User: The target is the alpha chain of tryptophan synthase.

Its sequence is: MNKNVSDVFKEKEKVNIGYIVAGYPGIDFTKEFLLNLDKTSIDILEIGIPYSDPLADGKLISNASFIASEAGITTDTVFELLTSVKDNITKPLVFLVYYNLVFAYGVDNFIENCVKSGIKGIIIPDLPYEEAHEISEKLKKNNIAFIPLVSVTSEKRISKIASLGDGFVYAIGSLGVTGTKQVNLERLKNFISEIKNASKLPVSLGFGIRTNEDVKNMRQYADGVIIGTSIVDLTSSGNVEFTVNEINKLFEV

My starting nanobody is: QLQLVESGGGLVQAGGSLRLSCTASGRTFAMGWFRQGPGKEREFVARIGWLSGSTYYADSVKGRFTISRDNAKNTLYLQMNSLKSEDTAVYYCAAFPPGDSDIIDLDVSWGKGTRVTVSS

Predicted structure:
Amino acid sequence: MNKNVSDVFKEKEKVNIGYIVAGYPGIDFTKEFLLNLDKTSIDILEIGIPYSDPLADGKLISNASFIASEAGITTDTVFELLTSVKDNITKPLVFLVYYNLVFAYGVDNFIENCVKSGIKGIIIPDLPYEEAHEISEKLKKNNIAFIPLVSVTSEKRISKIASLGDGFVYAIGSLGVTGTKQVNLERLKNFISEIKNASKLPVSLGFGIRTNEDVKNMRQYADGVIIGTSIVDLTSSGNVEFTVNEINKLFEV
Amino acid sequence: QLQLVESGGGLVQAGGSLRLSCTASGRTFAMGWFRQGPGKEREFVARIGWLSGSTYYADSVKGRFTISRDNAKNTLYLQMNSLKSEDTAVYYCAAFPPGDSDIIDLDVSWGKGTRVTVSS
């Protein structure tokens, strides 16, 4: 039985959050990776459900999602896979999924299958705060964290957005400056401070993480560090041992 | 703002070879090549990762094209062999800018393109 999302933040001062696309580069890879999740320094694993966007626009995650979808990976395939390995999983699994997919699947049925498969949290990037009450309440009744997204444009609404949510605050968005590291770090510090002043939830952050130095820099300000595209890049190798080893290098203390 | 500059396009006979280059003004994550043929929509050609070195190719170019990168030079390459008339297109370099949101940001940087013409 895997942990709840909030329990991880109670156990560790600095939490490592990783991301994979289910079925990329293949369903057998995803299964083997999940069975080896305990060998990684990932504390919480986010799982993207593939969606059919026929335009590969150069972004790794969109292309990975398209490749998995073209190989026949559906939401049901993902639930079947997760159910088949759930007794081997001790770490929280969190979906990152678009609301249109959840709605098309059937919200109640989707949540029921999340419970059956051992999903402990959900991130819905395209669901605005004003429309989130109903699904947030259903997730809460089923002990699944509705993880709120906060961006630099959220400003005065951070408290409202976080109040519907659970687990941690997912801090996203460009800080608007790609200049010197000093300028970016100061804006990052101020953004995290605004979130922490507005919410008691732990704050997790990840943008543009490519190296262990990037992780160490973000750990200075956030309770968790999220690595997305770099981990999906590693999974492109199709080699679980390589991926596990490289993930551990990225999160090295 | 990330800038991408392609080079290496030109006229080549069918069966011939050509190597495209793309130099980025800053650090990048995934990089790839797209192309747009006459009267066609832009289509994916190849992608390469930055940590794994893993490559992915469109079916139409597998076995003929090789993507590579030199992270020290911020340069992306496309070696095109056994060229066919249907490879005639403007080839575009694509990359993600550093420092944006990791998973949810859909921002893509595009080069201006370099023309490849394959004559029969």
């Amino acid at each position: 039985m895997n942990k709840n999302v909030s329990d991880v933040f109670k156990e560790k001062e600095k939490v490592n959050i990783g991301y994979i696309v289910a079925g990329y580069p293949g369903i057998d890879f995803t299964k083997e990776f999940l069975l080896n999740l305990d060998k990684t320094s990932i504390d919480i694993l986010e799982i993207g459900i593939p969606y059919s966007d026929p335009l590969a626009d150069g972004k790794l995650i969109s292309n990975a999602s398209f490749i998995a979808s073209e190989a026949g990976i559906t939401t049901d395939t993902v639930f079947e896979l997760l159910t088949s390995v759930k007794d081997n999983i001790t770490k929280p699994l969190v979906f990152l999924v678009y609301y249109n997919l959840v709605f098309a699947y059937g919200v109640d049925n989707f949540i029921e299958n999340c419970v059956k498969s051992g999903i402990k949290g959900i991130i819905i990037p395209d669901l605005p705060y004003e429309e989130a009450h109903e699904i947030s309440e259903k997730l809460k009744k089923n002990n699944i964290a509705f993880i709120p997204l906060v961006s630099v444009t959220s400003e005065k609404r951070i408290s409202k957005i976080a109040s519907l949510g659970d687990g941690f605050v997912y801090a996203i968005g460009s800080l608007g400056v790609t200049g010197t590291k000093q300028v970016n770090l100061e804006r990052l510090k101020n953004f995290i401070s605004e979130i922490k002043n507005a919410s008691k939830l732990p704050v997790s952050l990840g943008f543009g993480i490519r190296t262990n130095e990037d992780v160490k820099n973000m750990r200075q300000y956030a309770d968790g560090v999220i690595i997305g595209t770099s981990i999906v890049d590693l999974t492109s190798s199709g080699n679980v041992e390589f991926t596990v080893n490289e993930i551990n290098k990225l999160f090295e203390v | 703002q990330l800038q991408l500059v392609e080079s290496g396009g030109g006229l080549v006979q069918a069966g011939g070879s050509l190597r495209l280059s793309c130099t980025a003004s800053g650090r990048t994550f995934a990089m790839g090549w797209f192309r747009q043929g006459p009267g066609k929509e832009r289509e994916f050609v190849a992608r390469i990762g930055w940590l794994s070195g893993s490559t992915y190719y469109a079916d139409s170019v597998k076995g003929r094209f090789t993507i590579s990168r030199d992270n020290a030079k911020n340069t992306l390459y496309l070696q095109m062999n056994s060229l066919k008339s249907e490879d005639t297109a403007v080839y575009y370099c694509a990359a993600f800018p550093p420092g944006d949101s990791d998973i949810i940001d859909l921002d893509v940087s595009w080069g201006k393109g370099t023309r490849v013409t394959v004559s029969s």

Where does it sit?

Expert: Numbering each chain sequentially, it covers target residues Asp57 to Asn63, the loop around Arg210, the helix around Asp233 and a pocket lined by Tyr19, Ile61 and Leu96. Every structure and binding outcome here is a computational prediction, not a measurement.

User: How does the D100V mutant bind compared with the starting design?

Expert: It is predicted to bind more weakly. Binder Asp100 only grazes target Ser174 and Phe207, while valine rests against Tyr170 in a shifted pose. These contacts don't explain the loss.

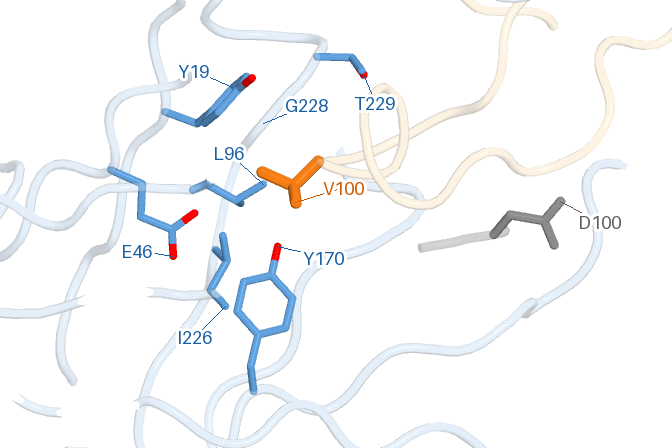
D100V near target Tyr19, Leu96 and Tyr170, with the old binder overlaid on the new pose, the old side chain gray, the new one orange and target residues blue. Throughout, dashed lines are the polar contacts of just the one model drawn; the discussion ignores those that don't recur across predictions.

User: Would I regret ordering I103S?

Expert: Probably; predicted binding gets far worse. Binder Ile103 nestles among target Tyr19, Ile61, Leu96, Tyr170 and Gly228. With serine, no reliable pose emerges, suggesting that a small polar group cannot fill this largely hydrophobic pocket.

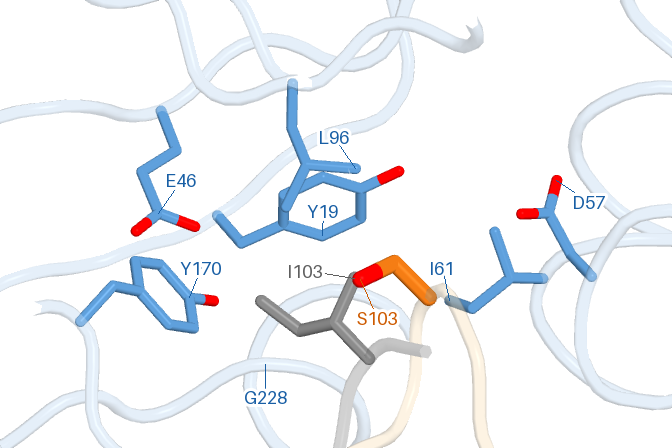
I103S among target Tyr19, Ile61, Leu96 and Tyr170.

User: Is binding increased, decreased or unchanged by I103V/V108K?

Expert: Greatly decreased, in the prediction, with no dependable pose. Valine shortens the binder's pocket residue by one carbon, while lysine puts a positive charge where binder Val108 touched target Lys59. Either could be responsible.

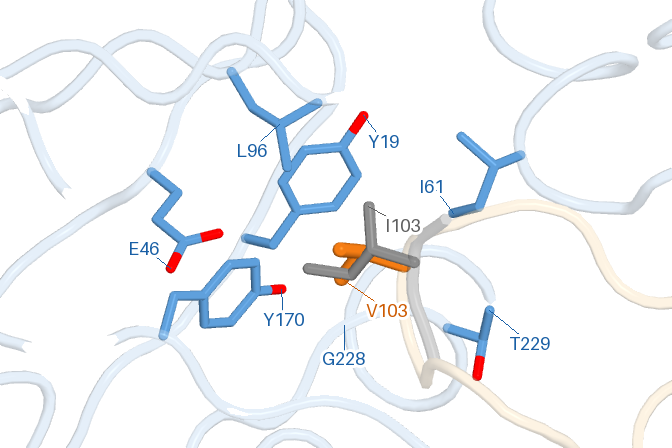
I103V among target Tyr19, Ile61 and Leu96.

User: How does L51E compare with the current lead, still the starting design?

Expert: Its modelled binding is far weaker. Binder Leu51 lies against target Ser230 and Leu234, its backbone hydrogen-bonded to Asp233. The mutant cannot be placed confidently, perhaps because a charge is costly to bury there.

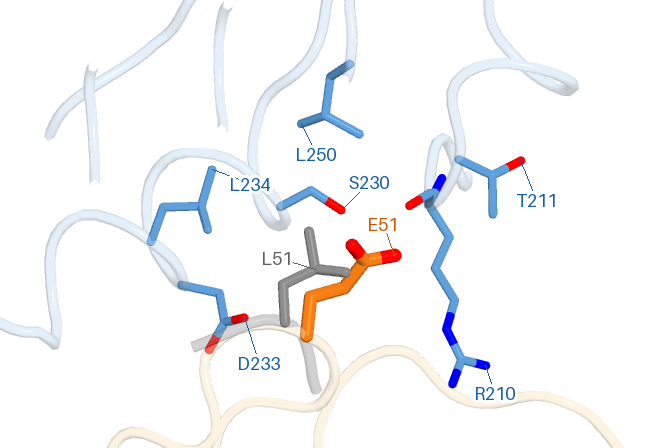
L51E, overlaid on the earlier pose, near target Ser230, Asp233 and Leu234.

User: Is I104F something I'd regret ordering?

Expert: Probably; binding is expected to fall sharply. Binder Ile104 contacts target Pro125 and Leu149, whereas phenylalanine yields no convincing pose. Both are hydrophobic, so the ring's size or shape may be the problem.

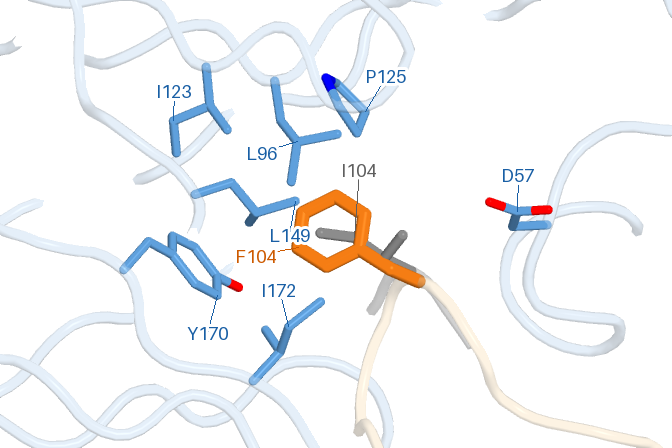
I104F near target Pro125, Leu149 and Tyr170.

User: Classify the effect of P97Y/S101G on binding.

Expert: Predicted binding is increased, making this the current lead. Binder Pro97 had no steady target contact, but tyrosine reaches target Thr178 and Gly179. Binder residue 101 merely brushes the target before and after. Elsewhere, binder Leu2 and Arg27 gain contacts with target Gly179 and Lys181, respectively. The added loop contacts may help, as may glycine's flexibility, but neither substitution is tested alone.

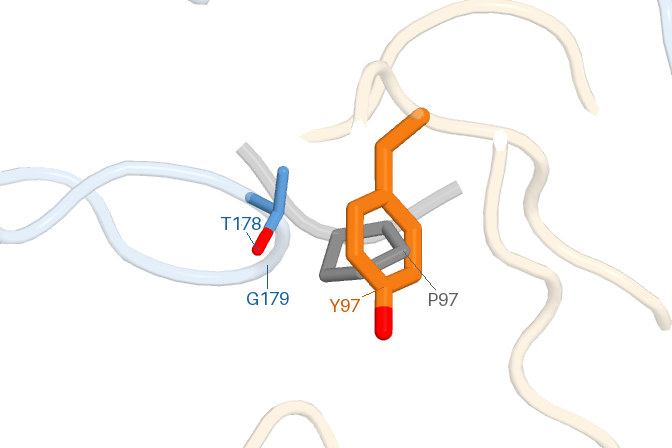
P97Y beside target Thr178 and Gly179, with the old binder overlaid on the new pose.

User: How does adding D100H compare with that lead?

Expert: It is computed to bind more weakly. In the current lead, binder Asp100 rests against target Gly173 and their backbones share a hydrogen bond; histidine keeps only the bond. The new contacts of binder Leu2 and Arg27 vanish, as does that of binder Tyr56 with target Ile67. Since valine also loses, a small acidic residue may suit this position.

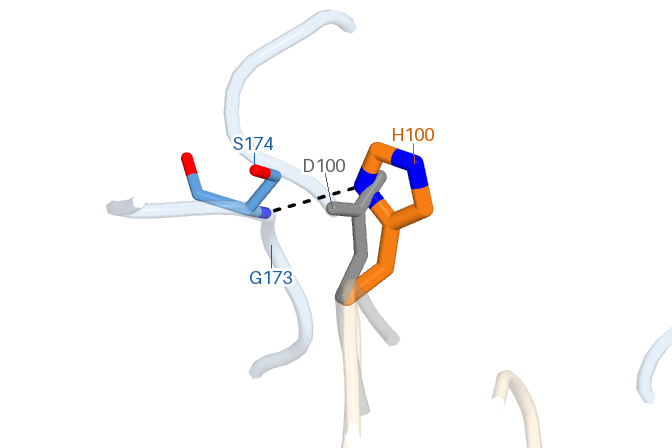
D100H beside target Gly173 and Ser174.

User: Would I regret S52F, binding-wise?

Expert: Probably; the prediction is far worse. Binder Ser52 hydrogen-bonds to target Asp233 through both backbone and side chain. Phenylalanine removes the hydroxyl and likely crowds this snug spot, and no trustworthy pose remains.

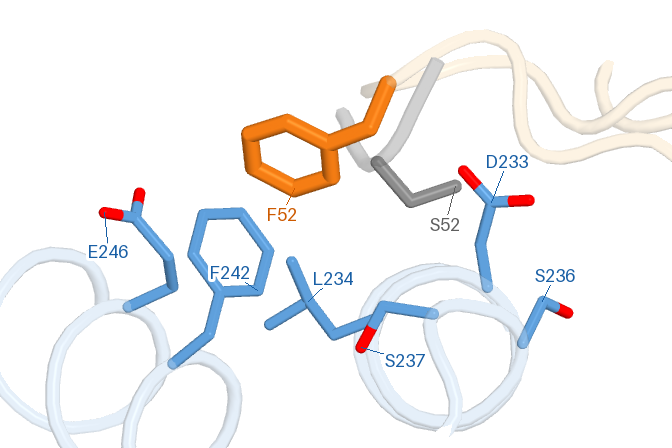
S52F near target Asp233, Leu234 and Ser237.

User: Does R27E increase binding, decrease it or leave it unchanged?

Expert: It increases predicted binding and joins P97Y/S101G in the current lead. Binder Arg27 touched target Lys181, hydrogen-bonded to Gly208 and formed a salt bridge with Asp214, but sat against the similarly charged Arg210. Glutamate trades those interactions for a salt bridge with Arg210, and turning repulsion into attraction plausibly explains the gain. The pose also shifts: among other changes, binder Asp105 gains a hydrogen bond to target Leu60, while binder Asp102 loses one to target Gly228.

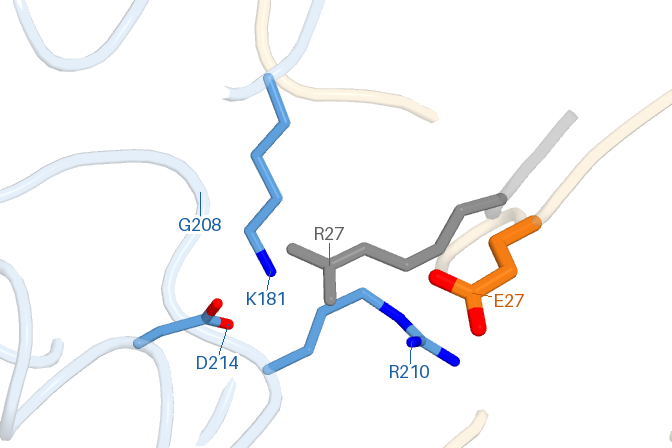
R27E among target Lys181, Gly208, Arg210 and Asp214.

User: Describe how F29D/W50R binds compared with the current lead.

Expert: Far more weakly, by prediction, with no reliable pose. Binder Phe29 covers target Gly208, Ile209 and Arg210. Binder Trp50 lies across target Leu60, Thr229, Ser230 and Asp233, hydrogen-bonding to the last two. Charged replacements probably sacrifice this broad aromatic packing, though their effects cannot be separated.

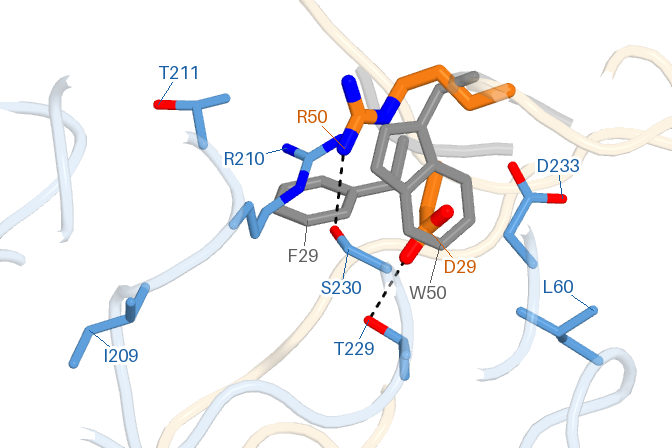
F29D/W50R near target Leu60, Arg210, Ser230 and Asp233.

User: Would ordering E27W/F29E be a cause for regret?

Expert: Probably; computed binding drops steeply. Binder Trp27 touches target Lys181 and Arg210 and makes a backbone hydrogen bond with Gly179, but the salt bridge is gone. Binder Glu29 exchanges phenylalanine's loop packing for a hydrogen bond to target Thr229. The pose shifts, shedding contacts with target Asp57 and Gly58. The new interactions apparently fail to compensate, and either substitution could be to blame.

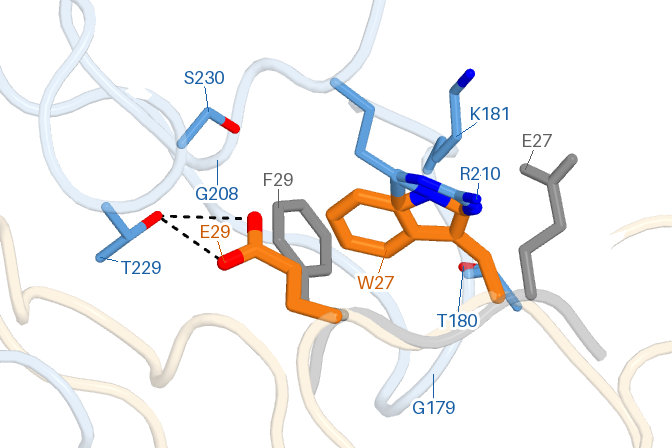
E27W/F29E near target Gly179, Lys181, Arg210 and Thr229.

User: How would you classify the effect of R47K/S54R?

Expert: A large decrease in predicted binding. Binder Arg47 hydrogen-bonds to target Asn63 and the Gly58 backbone, while binder Ser54 touches target Ser236 and bonds to the Ser237 backbone. The mutant has no dependable pose. Lysine may not bridge both partners, or arginine may be too bulky at position 54.

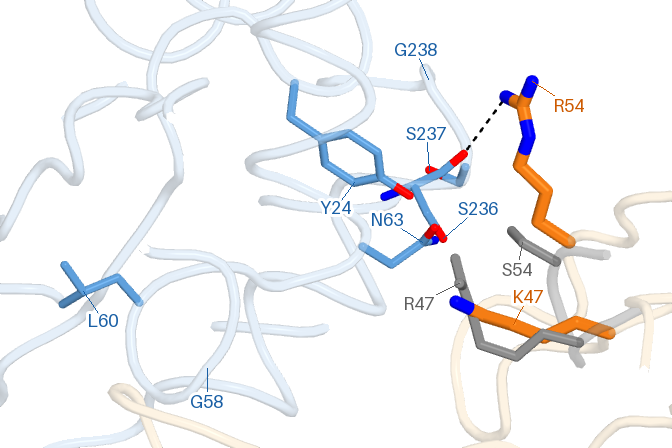
R47K/S54R near target Gly58, Asn63, Ser236 and Ser237.

User: How does L51R bind relative to the current lead?

Expert: It is expected to bind far more weakly. Binder Leu51 still contacts target Ser230 and Leu234, and arginine gives no convincing pose despite the nearby target Asp233. With both charges failing here, the position seems to need nonpolar packing.

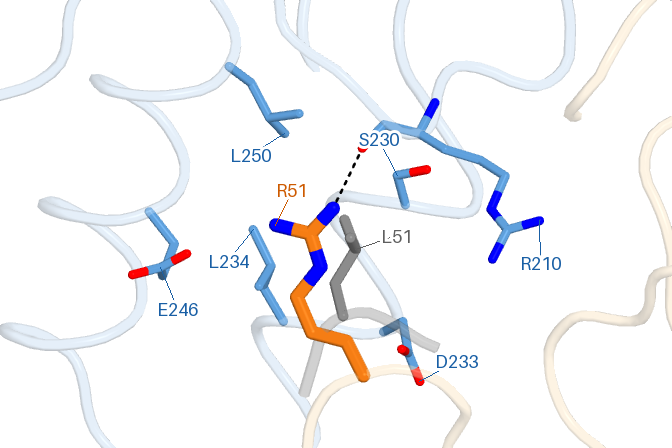
L51R near target Ser230, Asp233 and Leu234.

User: Would I regret ordering W50R/I104F?

Expert: Probably; modelled binding is much worse, and the binder cannot be placed reliably. It loses the Trp50 ring from the target helix and enlarges binder Ile104, which now contacts target Ile61 and Leu96. I104F already fails alone in the starting design, so the share due to W50R is unclear.

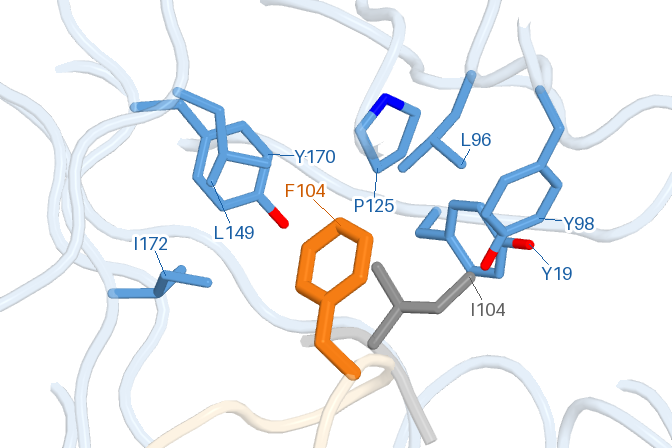
I104F among target Leu96, Pro125 and Tyr170.

User: Classify F96Y/I104E: increased, decreased or unchanged?

Expert: Strongly decreased, according to the prediction. Binder Tyr96 keeps phenylalanine's contacts with target Gly58 and Lys59 and adds a hydrogen bond to Gly58, which binder Phe44 and Arg47 no longer engage. Binder Glu104 leaves target Ile61 and Leu96 to hydrogen-bond with the Gly228 backbone. Putting a charge in the hydrophobic pocket is a plausible cost, but it is not isolated.

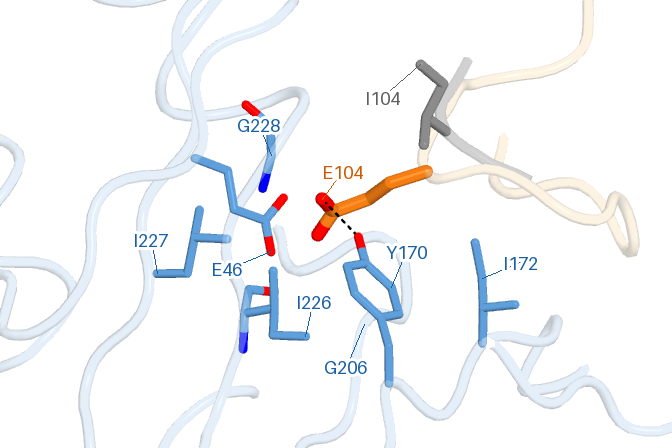
I104E near target Glu46, Tyr170 and Gly228.

User: Which design comes out best overall?

Expert: R27E/P97Y/S101G, which is predicted to bind far better than the start, with moderate confidence in its interface.

Its sequence is: QLQLVESGGGLVQAGGSLRLSCTASGETFAMGWFRQGPGKEREFVARIGWLSGSTYYADSVKGRFTISRDNAKNTLYLQMNSLKSEDTAVYYCAAFYPGDGDIIDLDVSWGKGTRVTVSS

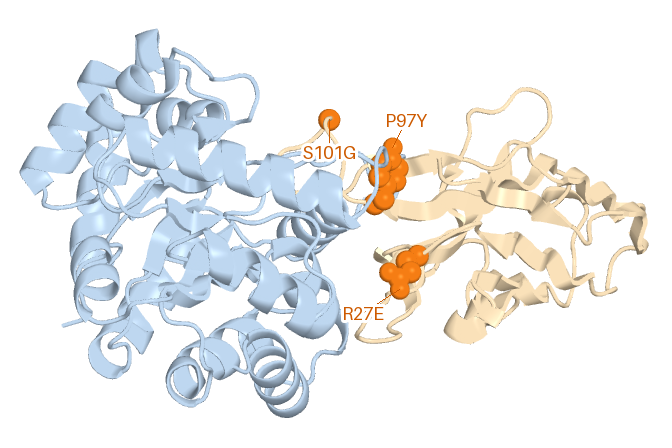
The final complex, with the target pale blue, the binder pale orange and the side chains changed by R27E/P97Y/S101G as orange spheres.

User: What does this target want from a binder?

Expert: The predictions favor branched hydrophobic side chains in the pocket, with binder Ile103 ending up against target Pro125 and Ile172, and binder Ile104 against target Ile61 and Leu96. Along the target's Asp233 helix, they favor the binder's nonpolar Leu51 and small, hydrogen-bonding Ser52. Acidic residues suit binder position 27, facing target Arg210, and position 100, near target Ser174.

Evidence from paired substitutions also supports the binder's Tyr97 with Gly101, and keeping its aromatic Phe29 and Trp50 and hydrogen-bonding Arg47 and Ser54. On the binder, the predictions advise against a positive charge at 27, either charge at 51, bulky rings at 52 or 104, and a small polar residue at 103.